# Side-chain chemistry of a minibinder against a Burkholderiaceae histidine kinase

The site posed the problem of covering exposed hydrophobic groups while satisfying the polar groups among them. The target was a multi-sensor hybrid histidine kinase from Burkholderiaceae, possibly a single domain of it, and the binder was an 80-residue helical miniprotein. All complexes were modeled and all binding outcomes predicted; nothing was measured.

Target sequence: MKTVLLVDDDPATIEAWTICMQEADCDVLCAYDGNAALALLAEHSVDIVVSDWMMPGLGGALLCQTMKNDNSLARIPFLMISGHPHPPAFVSYDGYLQKPVDMETLLSAVNRLCAAKTRPLY

Starting binder: SSREEQIREVKREIKRLKRMFKDFMKMMRREEKNMLNADPGMSEEKKAAIRALYKKAMKQLREKYDQVLAEKEARLAELQ

Here is the predicted structure of the unmutated complex.
Amino acid sequence: MKTVLLVDDDPATIEAWTICMQEADCDVLCAYDGNAALALLAEHSVDIVVSDWMMPGLGGALLCQTMKNDNSLARIPFLMISGHPHPPAFVSYDGYLQKPVDMETLLSAVNRLCAAKTRPLY
Amino acid sequence: SSREEQIREVKREIKRLKRMFKDFMKMMRREEKNMLNADPGMSEEKKAAIRALYKKAMKQLREKYDQVLAEKEARLAELQ
């Protein structure tokens, strides 16, 4: 069973994504900003982070870079979600989806990124 | 011609990359300022930690931006 950390400042988005992930038999952790996300990452084993880019406080880009700088967190896939039509090539996310994101597309991306993490390195 | 179209596309990509990086750095500085101002009673030690976190992240983003820009400029030079 995968543990998904959902990070977004919009409660309606978190609620919708939580339902989607739970229907796919994922355990879900929720954070409303990057600071709360980092606190949860310190306390829980997380298989993937799904984060909005634009949030009040610690945003998705800083969250992503902070995770990549921590050896215990660097291998966790990071799926960035944003309303911006062009993904920022200078941020180290592992996947990018443009809003609005339908539930099938979100789940497909989560499954793909988690599968890539577990592949043999040969 | 097709080469000329490729040159125009790479030039557009470079312009977009530069604009996006500028806007992104401005956003990062605004986020830092907002975090530092959110708690007037914040210790100087905590403020220094926040500043260091943003400084490191912005430096890493800048380094990757420089790498991506150099790659696009090299491609443009090959096409010209």

On the target, loops presented W53, M54, F90 and exposed backbone around G59, while a helix placed L62 near the amides of Q65 and N69. Two binder helices lay across this surface. Every mutation below was made in the binder.

## Design 1: L53->N and Q60->D

In the binder's second helix, L53 rested on target L62 and Q60 hydrogen-bonded to target N69. Together, L53->N and Q60->D tended to worsen predicted binding, so the starting design was retained. D60 still bonded to N69, but N53 made no lasting contact, and binder M35 lost target L58. Uncovering hydrophobic L62 was a plausible cost, although neither mutation was tested alone.

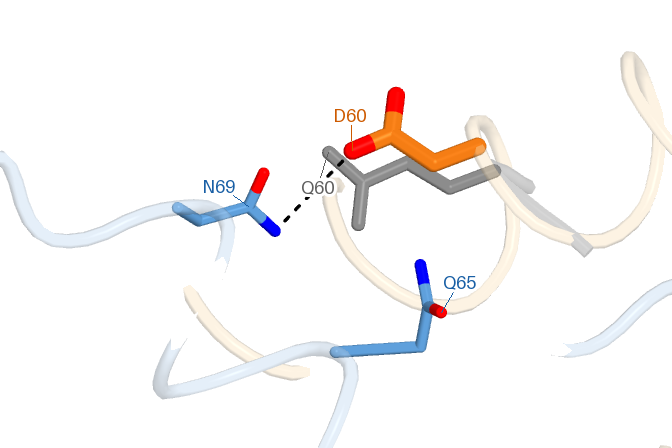
Q60->D near target Q65 and N69, with the old side chain gray, the new one orange and target residues blue. Throughout, dashed lines are the polar contacts of just the one model drawn; the text counts only contacts that most of the models share.

## Design 2: F24->L and L61->F

F24, in the first helix, touched target W53, A61, P88, F90 and V91; L61, in the second, touched target Q65, F90 and V91. Given F24->L and L61->F, the variant was expected to surpass the starting design, and both were carried forward. L24 kept W53, A61 and F90, while binder F61 added target A61 to the leucine's partners. Moving the ring between helices may have filled this hydrophobic patch better, but the credit belonged to the pair.

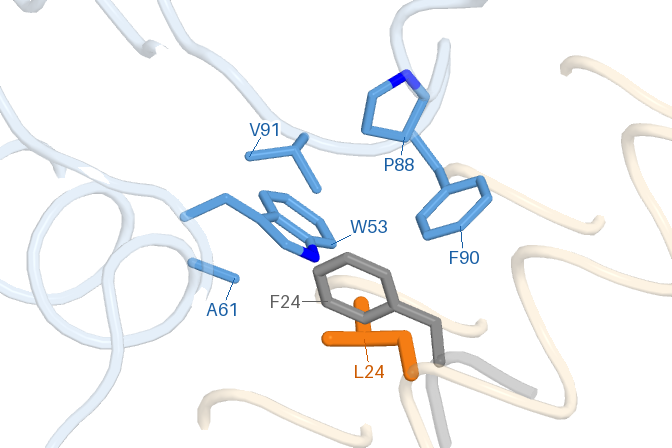
F24->L among target W53, A61, P88, F90 and V91.

## Design 3: R16->N

R16 lay against target H86 from the first helix. For R16->N, the computed call was no difference, and arginine stayed. Asparagine kept the contact and added a hydrogen bond to H86, which perhaps only replaced bonds to water.

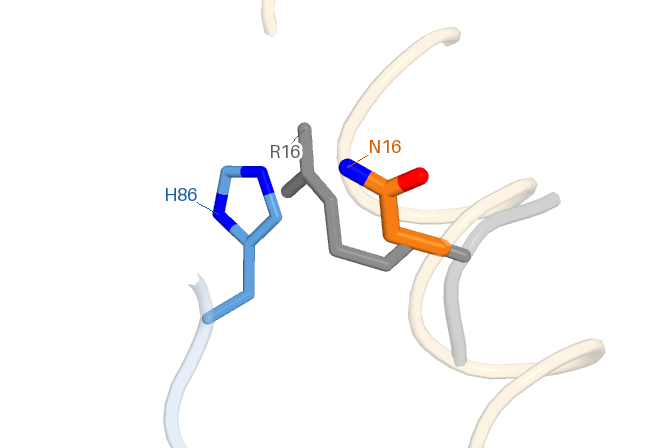
R16->N beside target H86.

## Design 4: Q60->S

Q60 now hydrogen-bonded to both target Q65 and N69. According to the prediction, Q60->S made the binder worse at holding the target, and it was dropped. Serine still touched Q65 but bonded only to N69, and binder E31 lost its bond to the target G59 backbone. Glutamine's longer reach probably suited bridging the two amides.

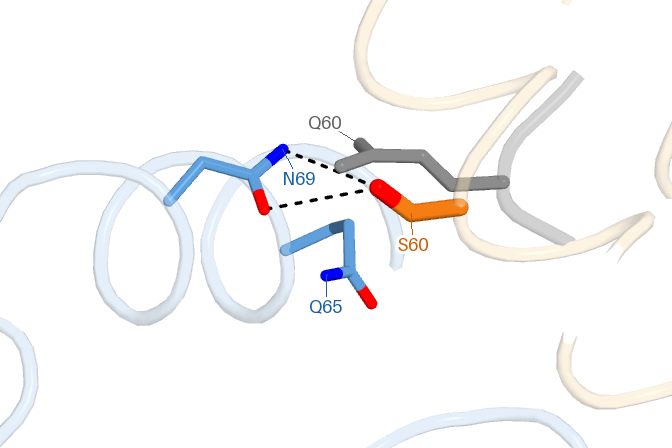
Q60->S beside target Q65 and N69.

## Design 5: K56->M

K56, in the second helix, only grazed target N69. After K56->M, predicted affinity was on a par with the best design so far, which was retained. Methionine brushed N69 just as lightly, suggesting that the charge mattered little.

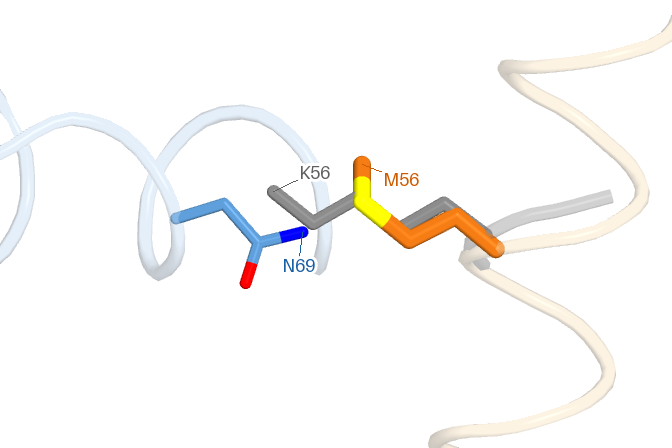
K56->M near target N69.

## Design 6: F21->Y and F61->Y

Binder F21 leaned on target F90, and binder F61 on target A61, Q65, F90 and V91. Combining F21->Y and F61->Y greatly worsened predicted binding, and both were discarded. The model could not place this variant reliably, so its contacts were unknown. Burying a hydroxyl without a partner is costly, and either tyrosine could have been responsible.

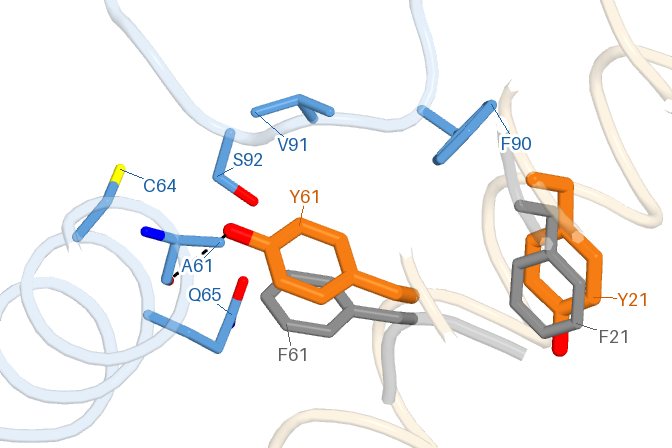
F21->Y and F61->Y with target A61, Q65, F90 and V91.

## Design 7: R16->Y and L17->E

In the first helix, R16 touched target H86 and L17 touched target F90. Given R16->Y and L17->E, the variant was expected to roughly equal the best design so far, and it was not adopted. Y16 lay on H86 and bonded to its backbone; E17 left F90 for target P88 and A89, bonding to the latter's backbone. The new polar contacts may have offset lost hydrophobic packing.

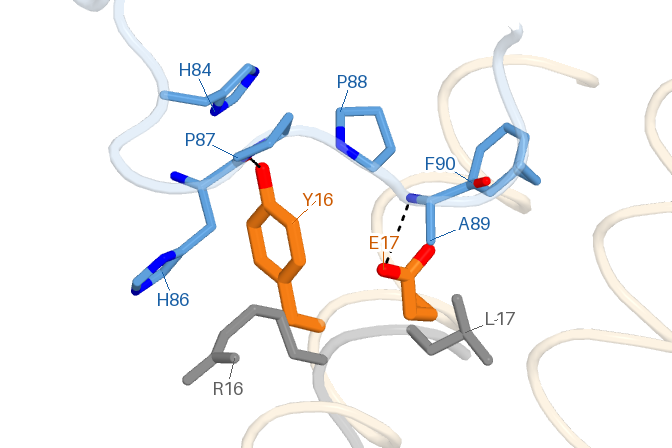
R16->Y and L17->E along target H86, P88, A89 and F90.

## Design 8: M28->L

M28 sat against target L62 from the first helix. The computed call on M28->L was better, and leucine was carried forward. It touched L62 only lightly, while binder M20 regained contact with target H86. These changes hardly explained the gain, though a less flexible side chain may have steadied the helices.

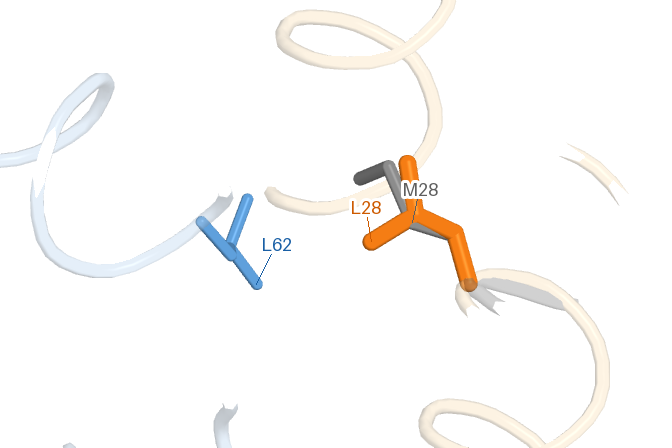
M28->L beside target L62.

## Design 9: D66->E

D66, in the second helix, had no persistent target contact. According to the prediction, D66->E left the binder no better or worse at holding the target, so aspartate remained. Glutamate preserved the charge and likewise stayed clear of the interface.

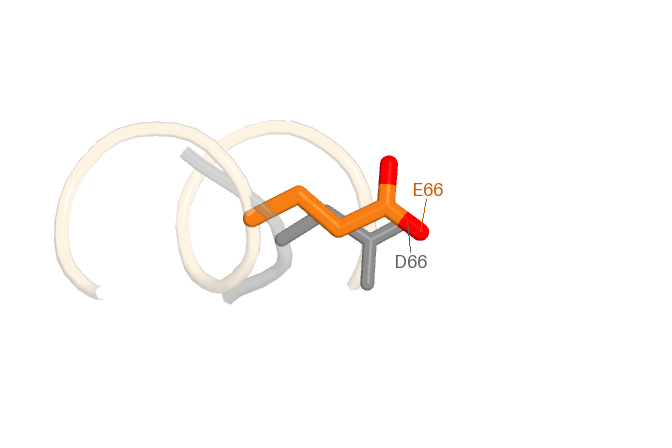
D66->E, with no target residue near enough to draw.

## Design 10: M20->W

M20 reached from the first helix to target H84, H86, P88 and F90. After M20->W, the model showed a large loss in affinity, and methionine was kept. Tryptophan exchanged H84 for target P87 while retaining the other partners. A rigid indole probably followed this loop less well than a slender, flexible chain.

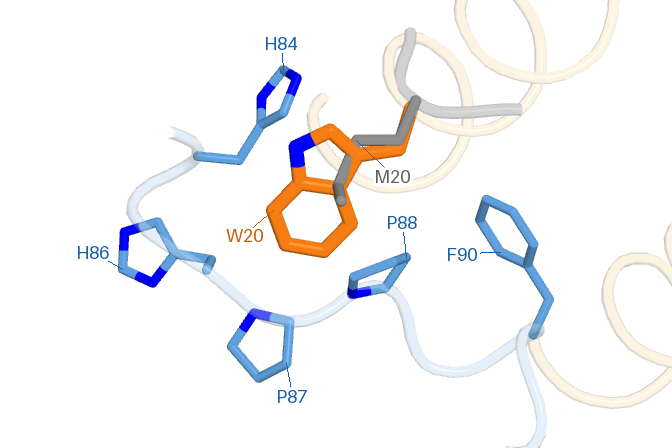
M20->W against target H84, H86, P87, P88 and F90.

## Design 11: F21->V

Binder F21 packed against the ring of target F90. Here F21->V sharply worsened predicted binding and was rejected. Valine still touched F90, but it presumably covered less of the ring, and its beta branch is less suited to a helix.

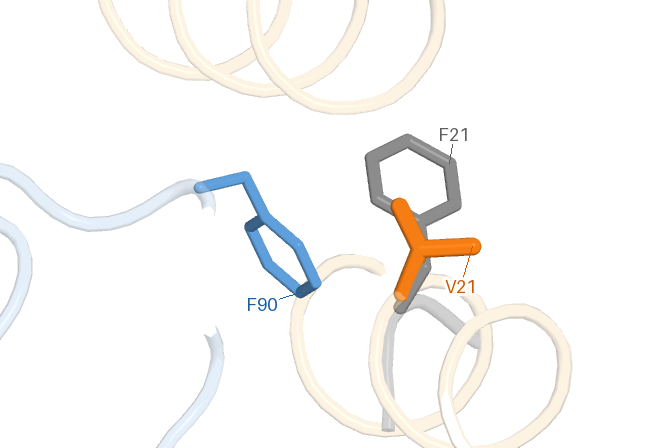
F21->V beside target F90.

## Design 12: R16->H and E31->Y

R16 touched target H86, while E31, further along the first helix, hydrogen-bonded to the target G59 backbone. Given R16->H and E31->Y, the variant was expected to fall far short of the best design so far, and neither was kept. H16 touched target H84 and H86, and Y31 lay on target M55, P56 and G57 without the backbone bond. Binder M20 lost H86, and binder M27 lost target W53. The earlier tolerance at position 16 made E31->Y the likelier cause.

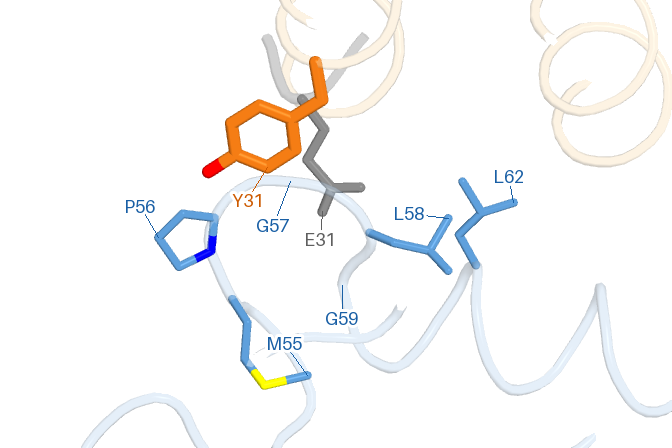
E31->Y beside the target segment from M55 to G59.

## Design 13: E73->K

E73 lay late in the second helix, without a stable target contact. For E73->K, the computed call was no difference, and glutamate stayed. Lysine also found no partner, so the charge reversal was probably too remote to matter.

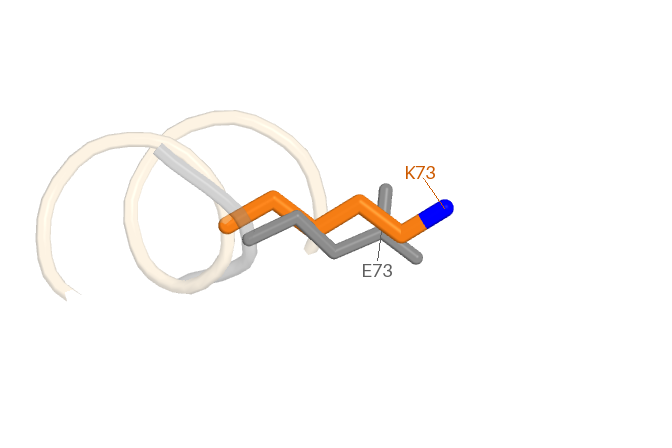
E73->K, with no target residue in drawing range.

## Design 14: E31->T

E31 was changed alone, again from its bond to the target G59 backbone. According to the prediction, E31->T made the binder much worse at holding the target, and it was discarded. Threonine touched target G57 but lacked the bond, and binder M20 and M27 again lost target H86 and W53. With both replacements at this position losing the same contacts, the carboxylate appeared to help seat the first helix.

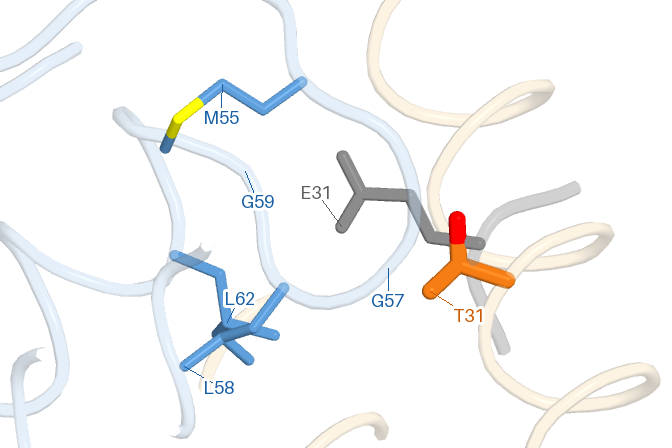
E31->T near target G57, L58 and G59.

## Design 15: F61->W

Binder F61 rested on target A61, Q65 and V91. After F61->W, predicted affinity fell far below that of the best design so far, so phenylalanine remained. No trustworthy bound arrangement emerged. Together with the tyrosine-containing design, this suggested a space that accepted a phenyl ring but little more.

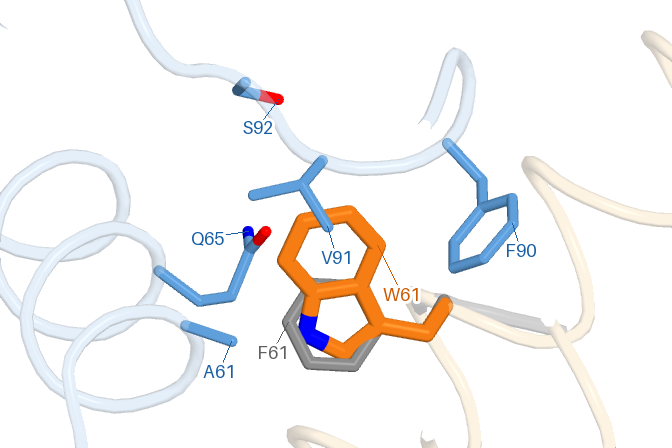
F61->W laid onto the earlier design's pose, near target A61, Q65, F90 and V91.

## Design 16: E32->V

E32, in the first helix, made no sustained contact with the target. The mutation E32->V improved predicted binding and was carried forward. Valine made no such contact either, so the interface did not explain the gain; an effect on the binder's own packing or charge was possible.

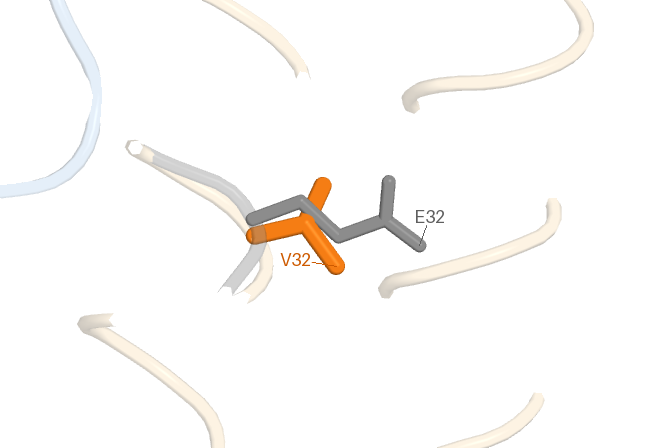
E32->V, with no target residue close enough to show.

## Design 17: D66->E

D66 still lay away from the target in the binder carrying V32. Given D66->E on this background, the variant was expected to match the best design so far, and it was not adopted. Glutamate again found no target partner.

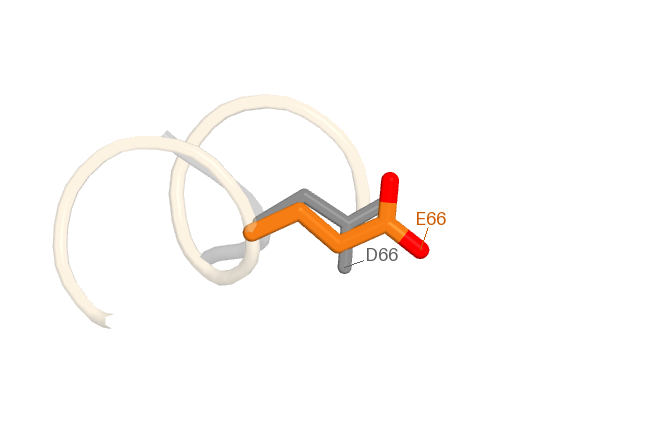
D66->E, drawn without target residues because none lay nearby.

## Design 18: K56->G and K64->I

In the second helix, K56 skimmed target N69 and K64 lay on target F90. For K56->G with K64->I, the computed call was much worse, and both lysines stayed. I64 still touched F90, G56 had no steady partner, and binder M27 and A57 lost target M54 and Q65, respectively. Since methionine had been tolerated at position 56, glycine may have loosened the helix, although isoleucine could also have contributed.

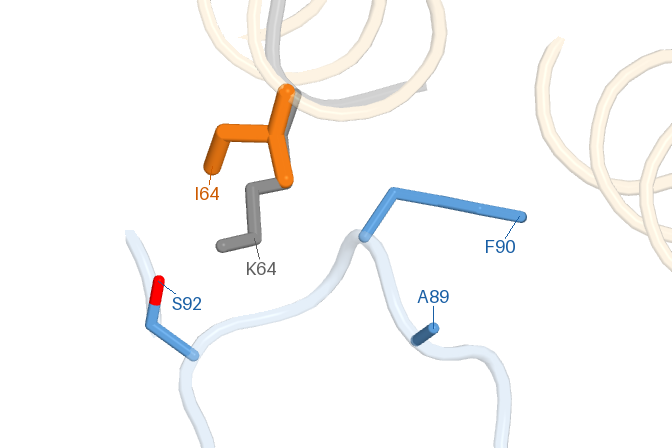
K64->I near target A89, F90 and S92.

## What the target wanted from a binder

The best design overall was design 16, carrying F24->L, M28->L, E32->V and L61->F. It was predicted to bind far better than the starting design, with a confidently modeled interface.

Final binder: SSREEQIREVKREIKRLKRMFKDLMKMLRREVKNMLNADPGMSEEKKAAIRALYKKAMKQFREKYDQVLAEKEARLAELQ

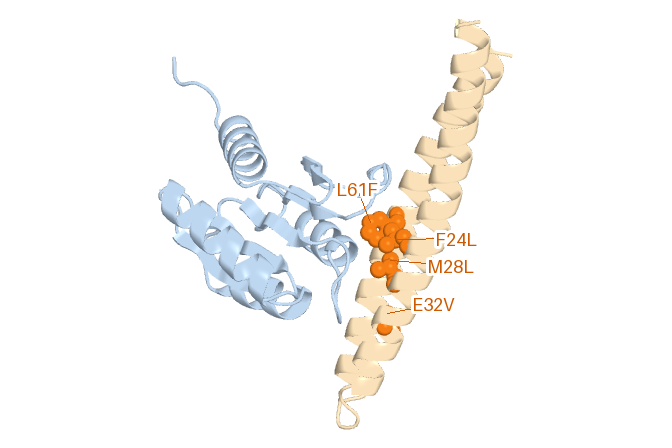
The final complex, with the target pale blue, the binder pale orange and side chains that differ from the start shown as orange spheres.

The predictions favored a closely fitted hydrophobic enclosure of target F90, with flexible methionine at binder position 20, phenylalanine at 21, and leucine at 24 paired with phenylalanine at 61. Binder L28, L53 and Y54 covered target L62. On either side, they favored long polar side chains: binder E31 for the target G59 backbone, and binder Q60 for target Q65 and N69. Valine at binder position 32 was preferred for reasons that remained unclear.

The predictions disfavored tryptophan at binder positions 20 and 61, valine at 21, and shortening E31 or Q60. The paired tyrosines at 21 and 61, and G56 with I64, were also combinations to avoid. The exchanges tried alone at binder positions 16, 56, 66 and 73 made little predicted difference, even when one added a hydrogen bond.